Q: The target is a bacterial HIT domain-containing protein: MTDCVFCRIIATELPADVVAEDDEFLAFRDVQPRAKTHVLIVPKLHVDNLDGWLASGGSSDRMLTFVTTIAAQEGVSGRYRLITNVGEDAGQTVPHLHWHVLAGPRLPGF

The starting nanobody, numbered sequentially along its chain, is: QVQLVESGGRLVQTGGSLRLSCAASGDTSSITYTGWFRQAPGKEREFVAAINKRGTRKYYADSVAGRFTISRDNAKNTVALQMNSLKPEDTAIYYCAALRAANYRWEPDYWGQGTQVTVSS

Predicted complex (target, then binder):
């Protein structure tokens, strides 16, 4: 059985460049950034994706508030792209809900 | 391009306390964790403790949890290990180590030369 890499980062089993967290969410830098700012935001509760988050009863207001807090801390309020991929066909490679916060010049195209 | 220098290792009695320090110099901008490993005679090097660059996440091996405390002073670019309630099995060379988070792996990129801690009966 494959362990979830993000759960292991949350549990401090694996290292990551953590930039912020609260009791529900963790923000850390992507190790292969696609932009000048590339932060991953994950719930500490393991859910596979956005559909799983809603099924778990999680607060989307809390999650999106955390996202906007991170964008402000990174100096990119009003100047970022927010992405979450739902499922393998959409490009999700880690089956733990994560948002990409991307900012800076020359963001990748759709 | 990162240098790590440990200090503070010495002989102490069982039950005693000791504080180790690690000074970092050079280009430390990519370092995400700094911490301590130790190697006892005849054993492999083992993880002891680590602290992230913000000081907000700390990790301890089970064998030292509750007795050792890791801390950092960013103004001095140093990381310290406070070791309390020392036991003879804590005898080892203690290495400061630093990690860039390149692959989410606990594989330090930089090592100090080590400082000897000896705990006598």
């Amino acid at each position: 059985m494959t362990d979830c890499v993000f759960c292991r980062i949350i549990a401090t089993e694996l290292p990551a460049d953590v930039v912020a967290e609260d009791d529900e969410f963790l923000a850390f830098r992507d190790v292969q950034p696609r932009a000048k700012t590339h932060v991953l935001i994950v719930p500490k509760l393991h859910v596979d994706n956005l559909d799983g988050w809603l099924a778990s009863g999680g607060s989307s207001d809390r999650m999106l508030t955390f996202v906007t807090t991170i964008a402000a801390q990174e100096g990119v309020s009003g100047r970022y792209r927010l992405i979450t991929n739902v499922g393998e066909d959409a490009g999700q490679t880690v089956p733990h809900l994560h948002w990409h916060v991307l900012a800076g010049p020359r963001l990748p195209g759709f | 391009q990162v240098q790590l220098v440990e200090s503070g290792g010495r002989l102490v009695q069982t039950g005693g306390s000791l504080r180790l320090s690690c000074a970092a110099s050079g280009d430390t901008s990519s370092i995400t964790y700094t911490g301590w490993f130790r190697q006892a005679p005849g054993k492999e090097r083992e993880f002891v403790a680590a602290i992230n660059k913000r000081g907000t996440r700390k990790y301890y091996a089970d064998s030292v949890a509750g007795r050792f405390t890791i801390s950092r002073d960013n103004a001095k670019n140093t990381v310290a290990l406070q070791m309390n309630s020392l036991k003879p099995e804590d005898t080892a060379i203690y290495y400061c180590a630093a990690l860039r988070a390149a692959n989410y792996r606990w594989e330090p990129d930089y090592w100090g030369q080590g400082t000897q801690v000896t705990v006598s009966s």

A: All structures and outcomes here are computed predictions, not laboratory measurements.

Q: The first design is T32R/R57F. Binder T32, in CDR1, rests against target D17. Binder R57, in CDR2, hydrogen-bonds to the backbone of target I9 and I10, touches V18 and forms a salt bridge with E21. What happens?

A: The pair is predicted to impair binding severely, so the start remains the working design. No reliable pose emerges. Phenylalanine cannot supply arginine's hydrogen bonds or charge, a plausible cause, though T32R may contribute.

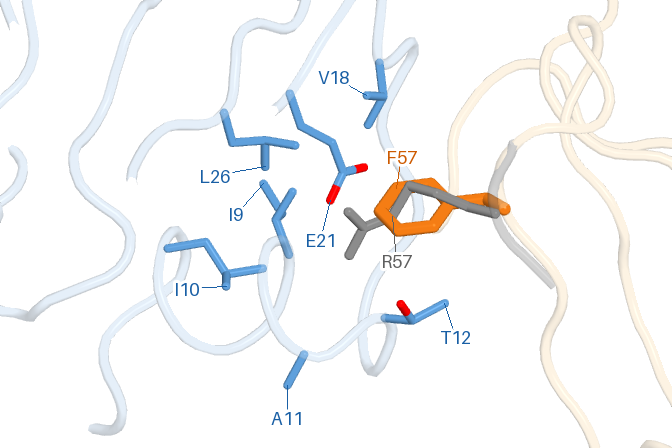
R57F is overlaid on the earlier pose near target I9, I10, V18 and E21, with the old side chain gray, the new one orange and target residues blue. Dashes in these pictures mark polar contacts in a single prediction; only those that persist from model to model count as bonds in the text.

Q: What about Y33E/Y59E? Binder Y33, in CDR1, lies against target P15, and binder Y59, in CDR2, against target T12.

A: The modelled interaction gets far weaker, and the binder's placement is uncertain. Glutamates probably replace the rings' packing poorly, and they add negative charge near an already acidic site.

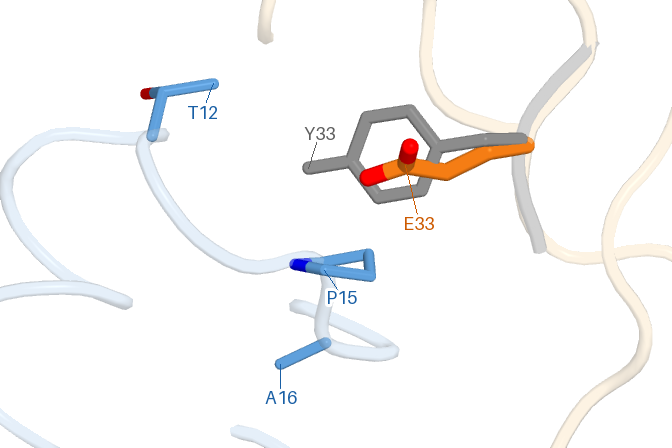
Y33E is laid onto the earlier pose beside target T12, P15 and A16.

Q: In CDR2, binder R54 touches target V19 and hydrogen-bonds to its backbone, while binder R57 pairs with target E21. How does R54F/R57Y fare?

A: It is predicted to destabilize the complex greatly, leaving no dependable pose. Aromatic rings seem unable to reproduce the arginines' polar contacts, but the two effects cannot be separated.

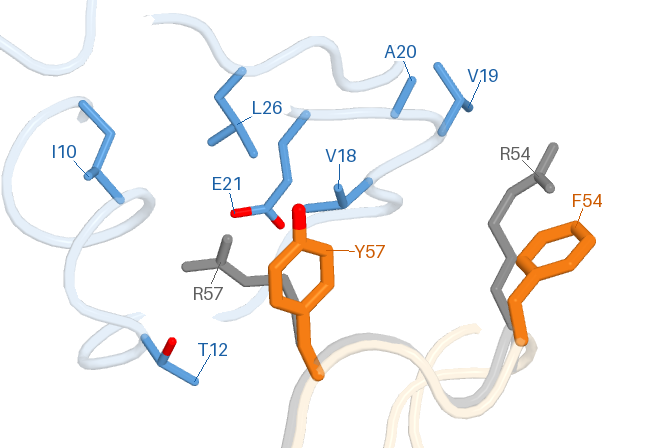
R54F/R57Y is superimposed on the earlier pose near target I10, V18, V19 and E21.

Q: Y33W/A101G changes the ring beside target P15 and a CDR3 alanine that grazes target A16 and V31. What follows?

A: A much weaker modelled interaction, without a clear binding position. Tryptophan may be too bulky here, or glycine may loosen the loop.

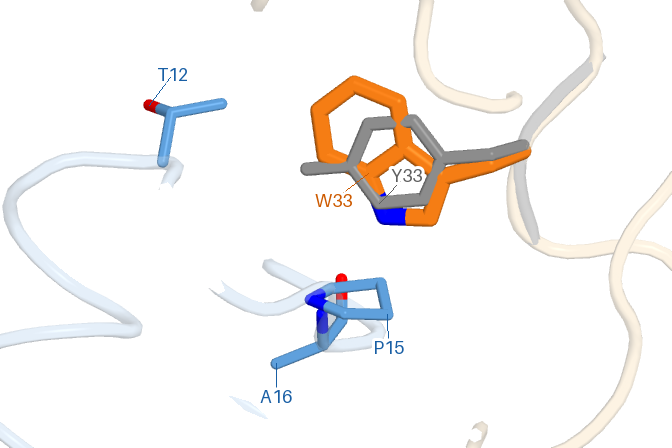
Y33W appears on the earlier pose with target T12, P15 and A16.

Q: And R57L/Y59M, which replaces the arginine reaching target I9, I10 and E21 and the tyrosine on target T12?

A: These edits are predicted to impair binding sharply, and the pose is unresolved. Leucine, like the aromatics at binder position 57, offers hydrophobic surface without positive charge, which probably does not suit backbone carbonyls and a glutamate.

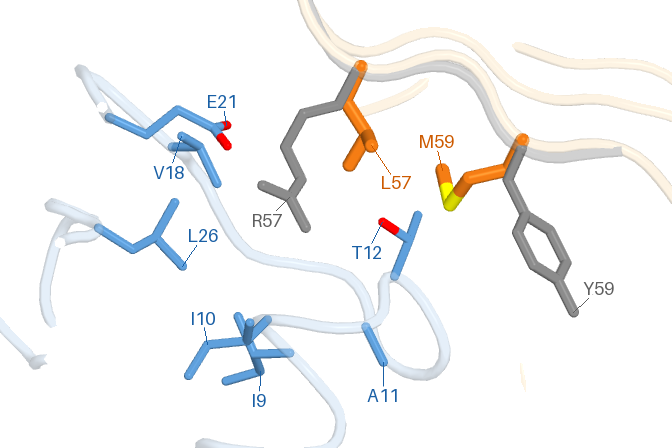
R57L/Y59M is set on the earlier pose near target I9, I10, T12 and E21.

Q: In CDR3, binder A102 only brushes target V31, and binder N103 has no consistent contact. What does A102V/N103D do?

A: It is predicted to improve binding and becomes the working design. Binder V102 has no lasting contact, and D103 just grazes target V31. Binder R57 gains packing on target L26, and binder Y59 on target P15, while binder T32, Y33 and L99 lose theirs. These contacts do not clearly explain the gain.

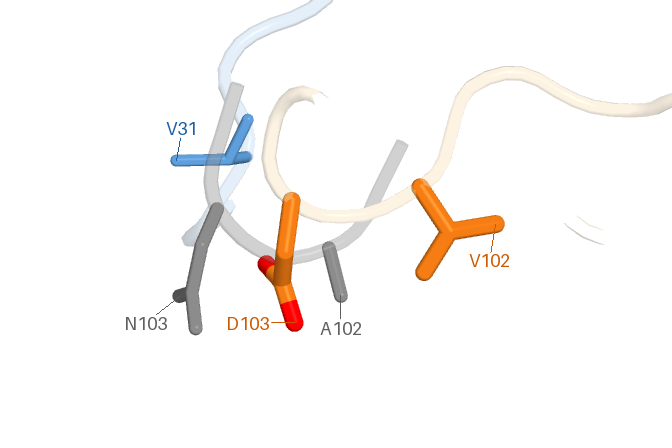
A102V/N103D is shown with target V31.

Q: Also in CDR3, binder Y104 sits against target V5, I9 and V31, and binder R105 skims target P15. What comes of Y104D/R105K?

A: The modelled interaction weakens drastically, with no trustworthy pose. Lysine is a conservative replacement, so the likelier culprit is a charged aspartate facing that hydrophobic patch.

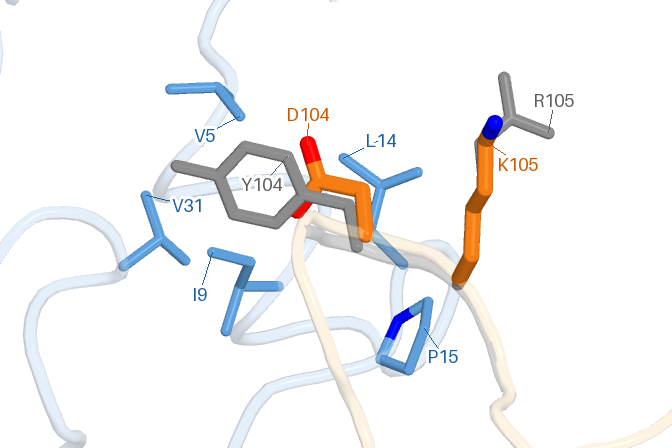
Y104D/R105K is drawn with target V5, I9, P15 and V31.

Q: Binder A101 now nestles against target P15 and A16. What if A101F/Y104G changes both it and the tyrosine on the hydrophobic patch?

A: This is predicted to destabilize the complex badly, and no definite arrangement emerges. Glycine presumably leaves the patch uncovered, while phenylalanine may not fit alanine's space.

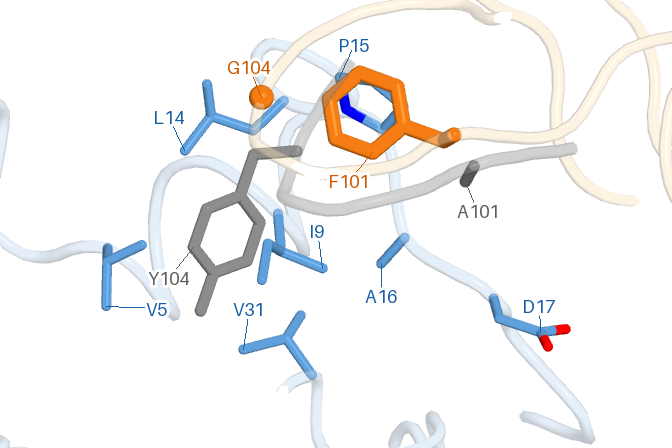
A101F/Y104G is overlaid on the earlier pose near target V5, I9, P15, A16 and V31.

Q: In the working design, binder Y33 hydrogen-bonds to the backbone of target A16, and binder Y104 covers target V5, I9 and V31. How about Y33I/Y104R?

A: Binding is predicted to be heavily impaired, with the pose in doubt. Isoleucine's side chain cannot make that hydrogen bond, and arginine's charge probably suits the nonpolar patch poorly.

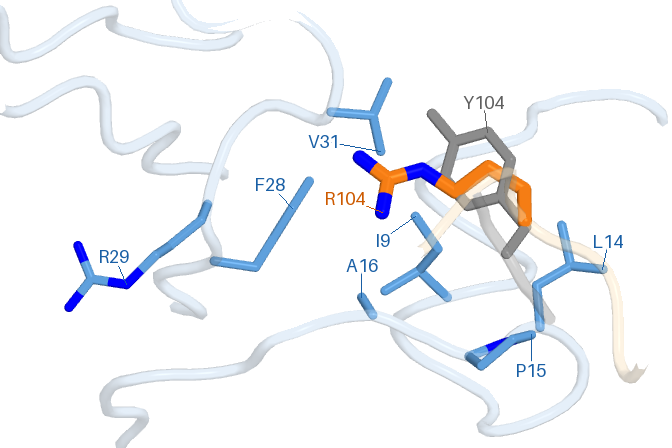
Y104R is shown among target I9, L14, F28, R29 and V31.

Q: What does A101Y/Y104G do, replacing the alanine on target P15 and A16 and the tyrosine on target V5, I9 and V31?

A: It makes the modelled interaction far weaker and yields no credible pose. A tyrosine elsewhere in the loop apparently cannot stand in for binder Y104.

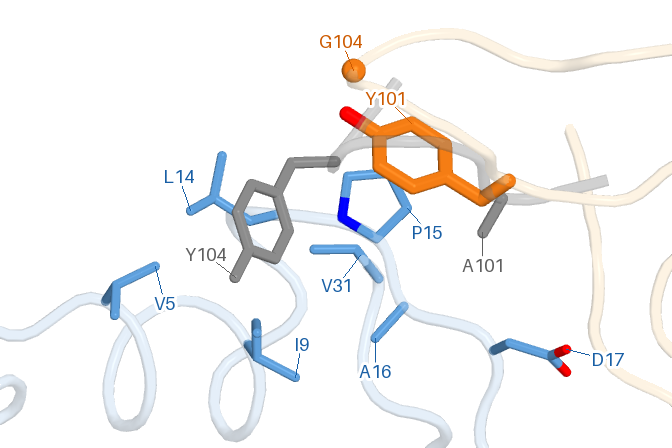
A101Y/Y104G appears with target V5, I9, P15, A16 and V31.

Q: In CDR2, binder N52 makes no regular contact, and binder K58 lightly touches target T12. What is the outcome of N52L/K58T?

A: The modelled interaction gets much stronger, and both edits join the working design. Binder L52 now packs against target V18. Binder T58 only grazes target T12, which binder R57 now also contacts. Leucine meeting a hydrophobic valine is the likeliest explanation, although neither edit is tested alone.

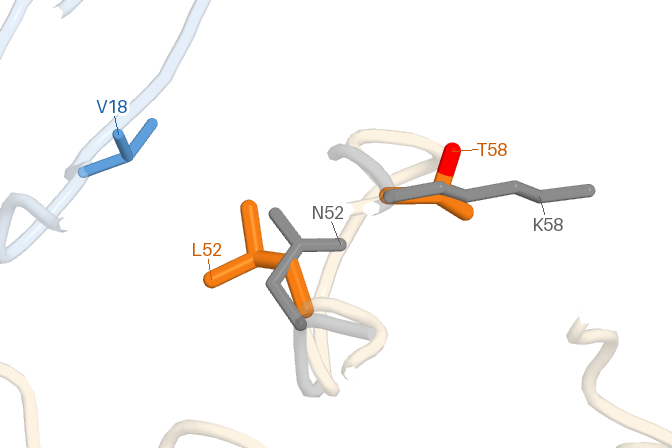
N52L/K58T is shown with target V18.

Q: Binder A101 lies on target P15 and A16, and binder D103 brushes target V31. What about A101R/D103L?

A: The pair is predicted to destabilize the complex markedly, and the pose shifts. Binder R101 only skims target A16 and D17, binder L103 makes a backbone hydrogen bond to target D17, and binder L52 reaches target E21. Binder Y33 loses its hydrogen bond to target A16, and binder Y59 leaves target T12. Arginine may be too large for the close fit alanine allows.

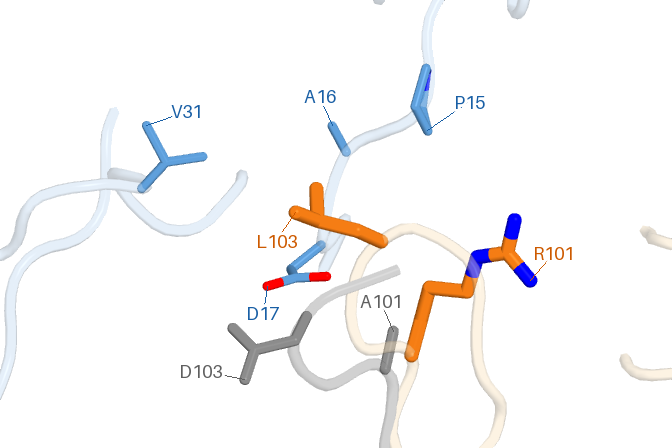
A101R/D103L is shown near target P15, A16, D17 and V31, with the old binder laid onto the new pose.

Q: Neither binder T32 nor R54 keeps a steady hold on the target in the working design. How does T32K/R54S turn out?

A: It is predicted to stabilize the complex, so both edits are carried forward. Binder K32 lies along target D17, forms a salt bridge with it and hydrogen-bonds to the backbone of target V18, though it also approaches positively charged target R29. Binder S54 has no consistent contact. Binder R57 adds packing on target E21 and binder T58 a backbone hydrogen bond to target T12, while binder Y59 leaves target P15. The lysine's contacts plausibly help, but R54S may share the credit.

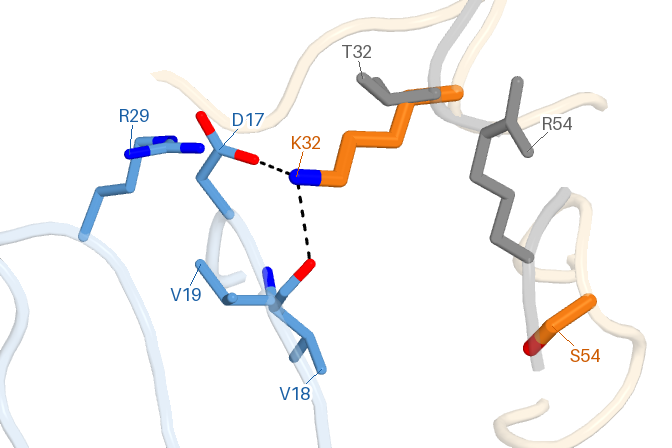
T32K/R54S is drawn with target D17, V18, V19 and R29.

Q: A101Q/R105V replaces the alanine against target P15 and A16 and the arginine grazing target P15. What is predicted?

A: A large impairment of binding, with no settled pose. Glutamine is another larger residue at binder position 101, which fits the idea of limited room, though R105V could matter too.

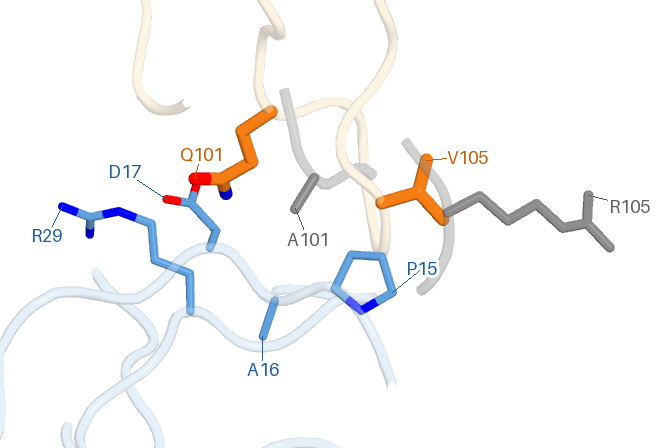
A101Q/R105V is placed on the earlier pose near target P15, A16, D17 and R29.

Q: Binder R57 now bonds to target I9, I10 and E21 and rests on V18 and L26, near positively charged target K44. Binder R105 still grazes target P15. What does R57S/R105Q do?

A: The modelled interaction becomes far weaker, and the binder cannot be placed reliably. Serine is probably too short to span arginine's contacts, and it cannot form the salt bridge.

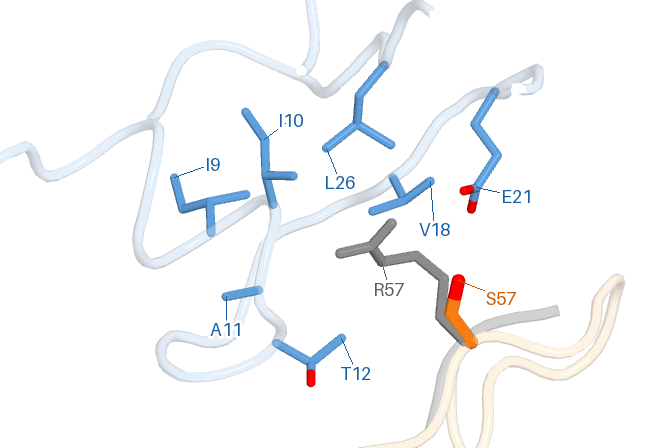
R57S is laid onto the earlier pose beside target I9, I10, V18, E21 and L26.

Q: And Y33P/Y104L, changing the tyrosine bonded to target A16 and the one on target V5, I9 and V31?

A: It is predicted to destabilize the complex severely. Binder P33 makes no stable contact, and binder L104 meets target L14 instead of the original patch. Binder K32 also loses its salt bridge and hydrogen bond. Proline may distort CDR1, and leucine seems to lack tyrosine's reach.

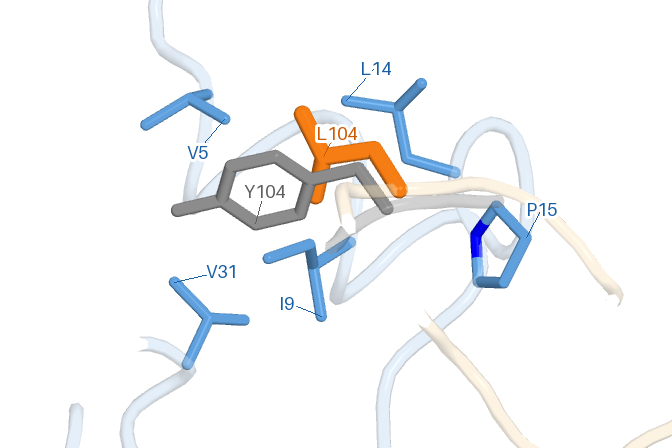
Y104L is shown with target V5, I9, L14, P15 and V31.

Q: Binder L52 touches target V18, and binder Y104 the hydrophobic patch. How does L52D/Y104I fare?

A: Predicted binding is greatly impaired, and no convincing pose remains. Aspartate would put charge against a valine, and isoleucine, though hydrophobic, may cover the patch less well than a ring.

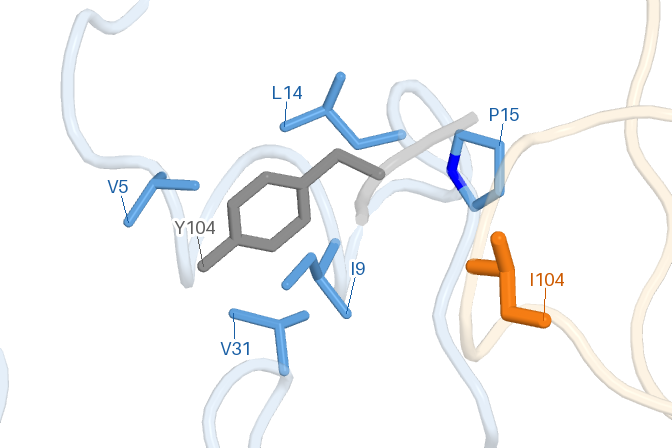
Y104I is superimposed on the earlier pose near target V5, I9 and V31.

Q: Binder K32 bonds to target D17 and V18, and binder T56, in CDR2, just reaches target E21. What happens with K32L/T56Y?

A: The modelled interaction gets much weaker, with an uncertain pose, so the working design stands. Leucine cannot keep lysine's polar bonds, a likely cost, and tyrosine may crowd the area around target E21.

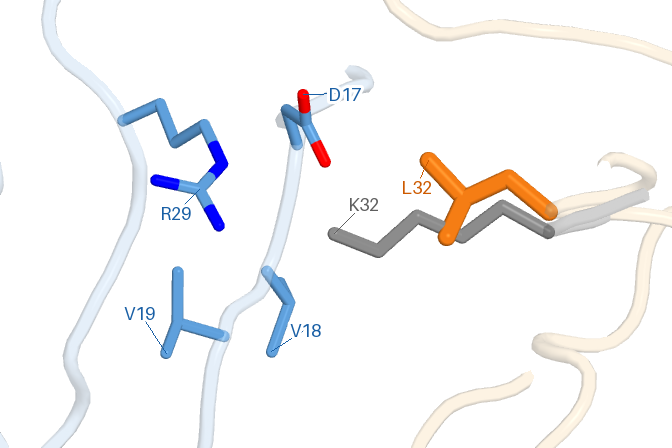
K32L is overlaid on the earlier pose near target D17, V18, V19 and R29.

Q: Which design is best overall?

A: The one carrying T32K/N52L/R54S/K58T/A102V/N103D, predicted to bind far better than the start: QVQLVESGGRLVQTGGSLRLSCAASGDTSSIKYTGWFRQAPGKEREFVAAILKSGTRTYYADSVAGRFTISRDNAKNTVALQMNSLKPEDTAIYYCAALRAVDYRWEPDYWGQGTQVTVSS

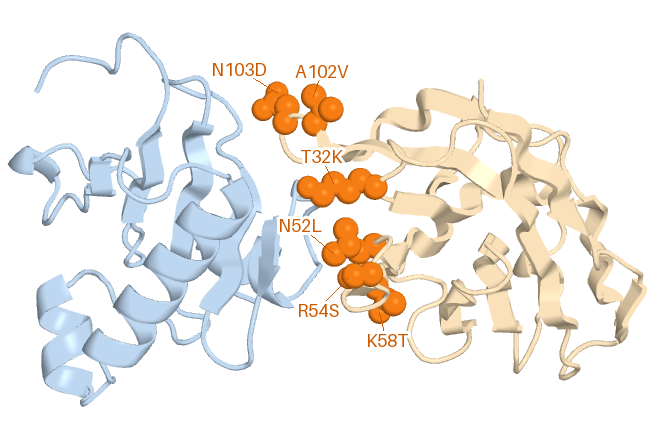
The whole complex has the target in pale blue and the binder in pale orange, with side chains that differ from the start as orange spheres.

Q: What does this target want from a binder?

A: The predictions favor long, positive side chains that reach both an acid and nearby backbone: binder K32 for target D17 and V18, and binder R57 for target E21, I9 and I10. They also favor nonpolar cover, with the ring of binder Y104 over target V5, I9 and V31, binder L52 on target V18, and a small binder A101 against target P15 and A16. Around these, binder Y33 hydrogen-bonds to target A16, binder T58 and Y59 hold target T12, and binder W106 rests on target P15.

They disfavor removing the binder's positive charge at 32 or 57, replacing its tyrosines at 33, 59 or 104, enlarging 101, or putting charge against the hydrophobic surfaces. Because every edit comes paired with another, each single-position preference remains an inference.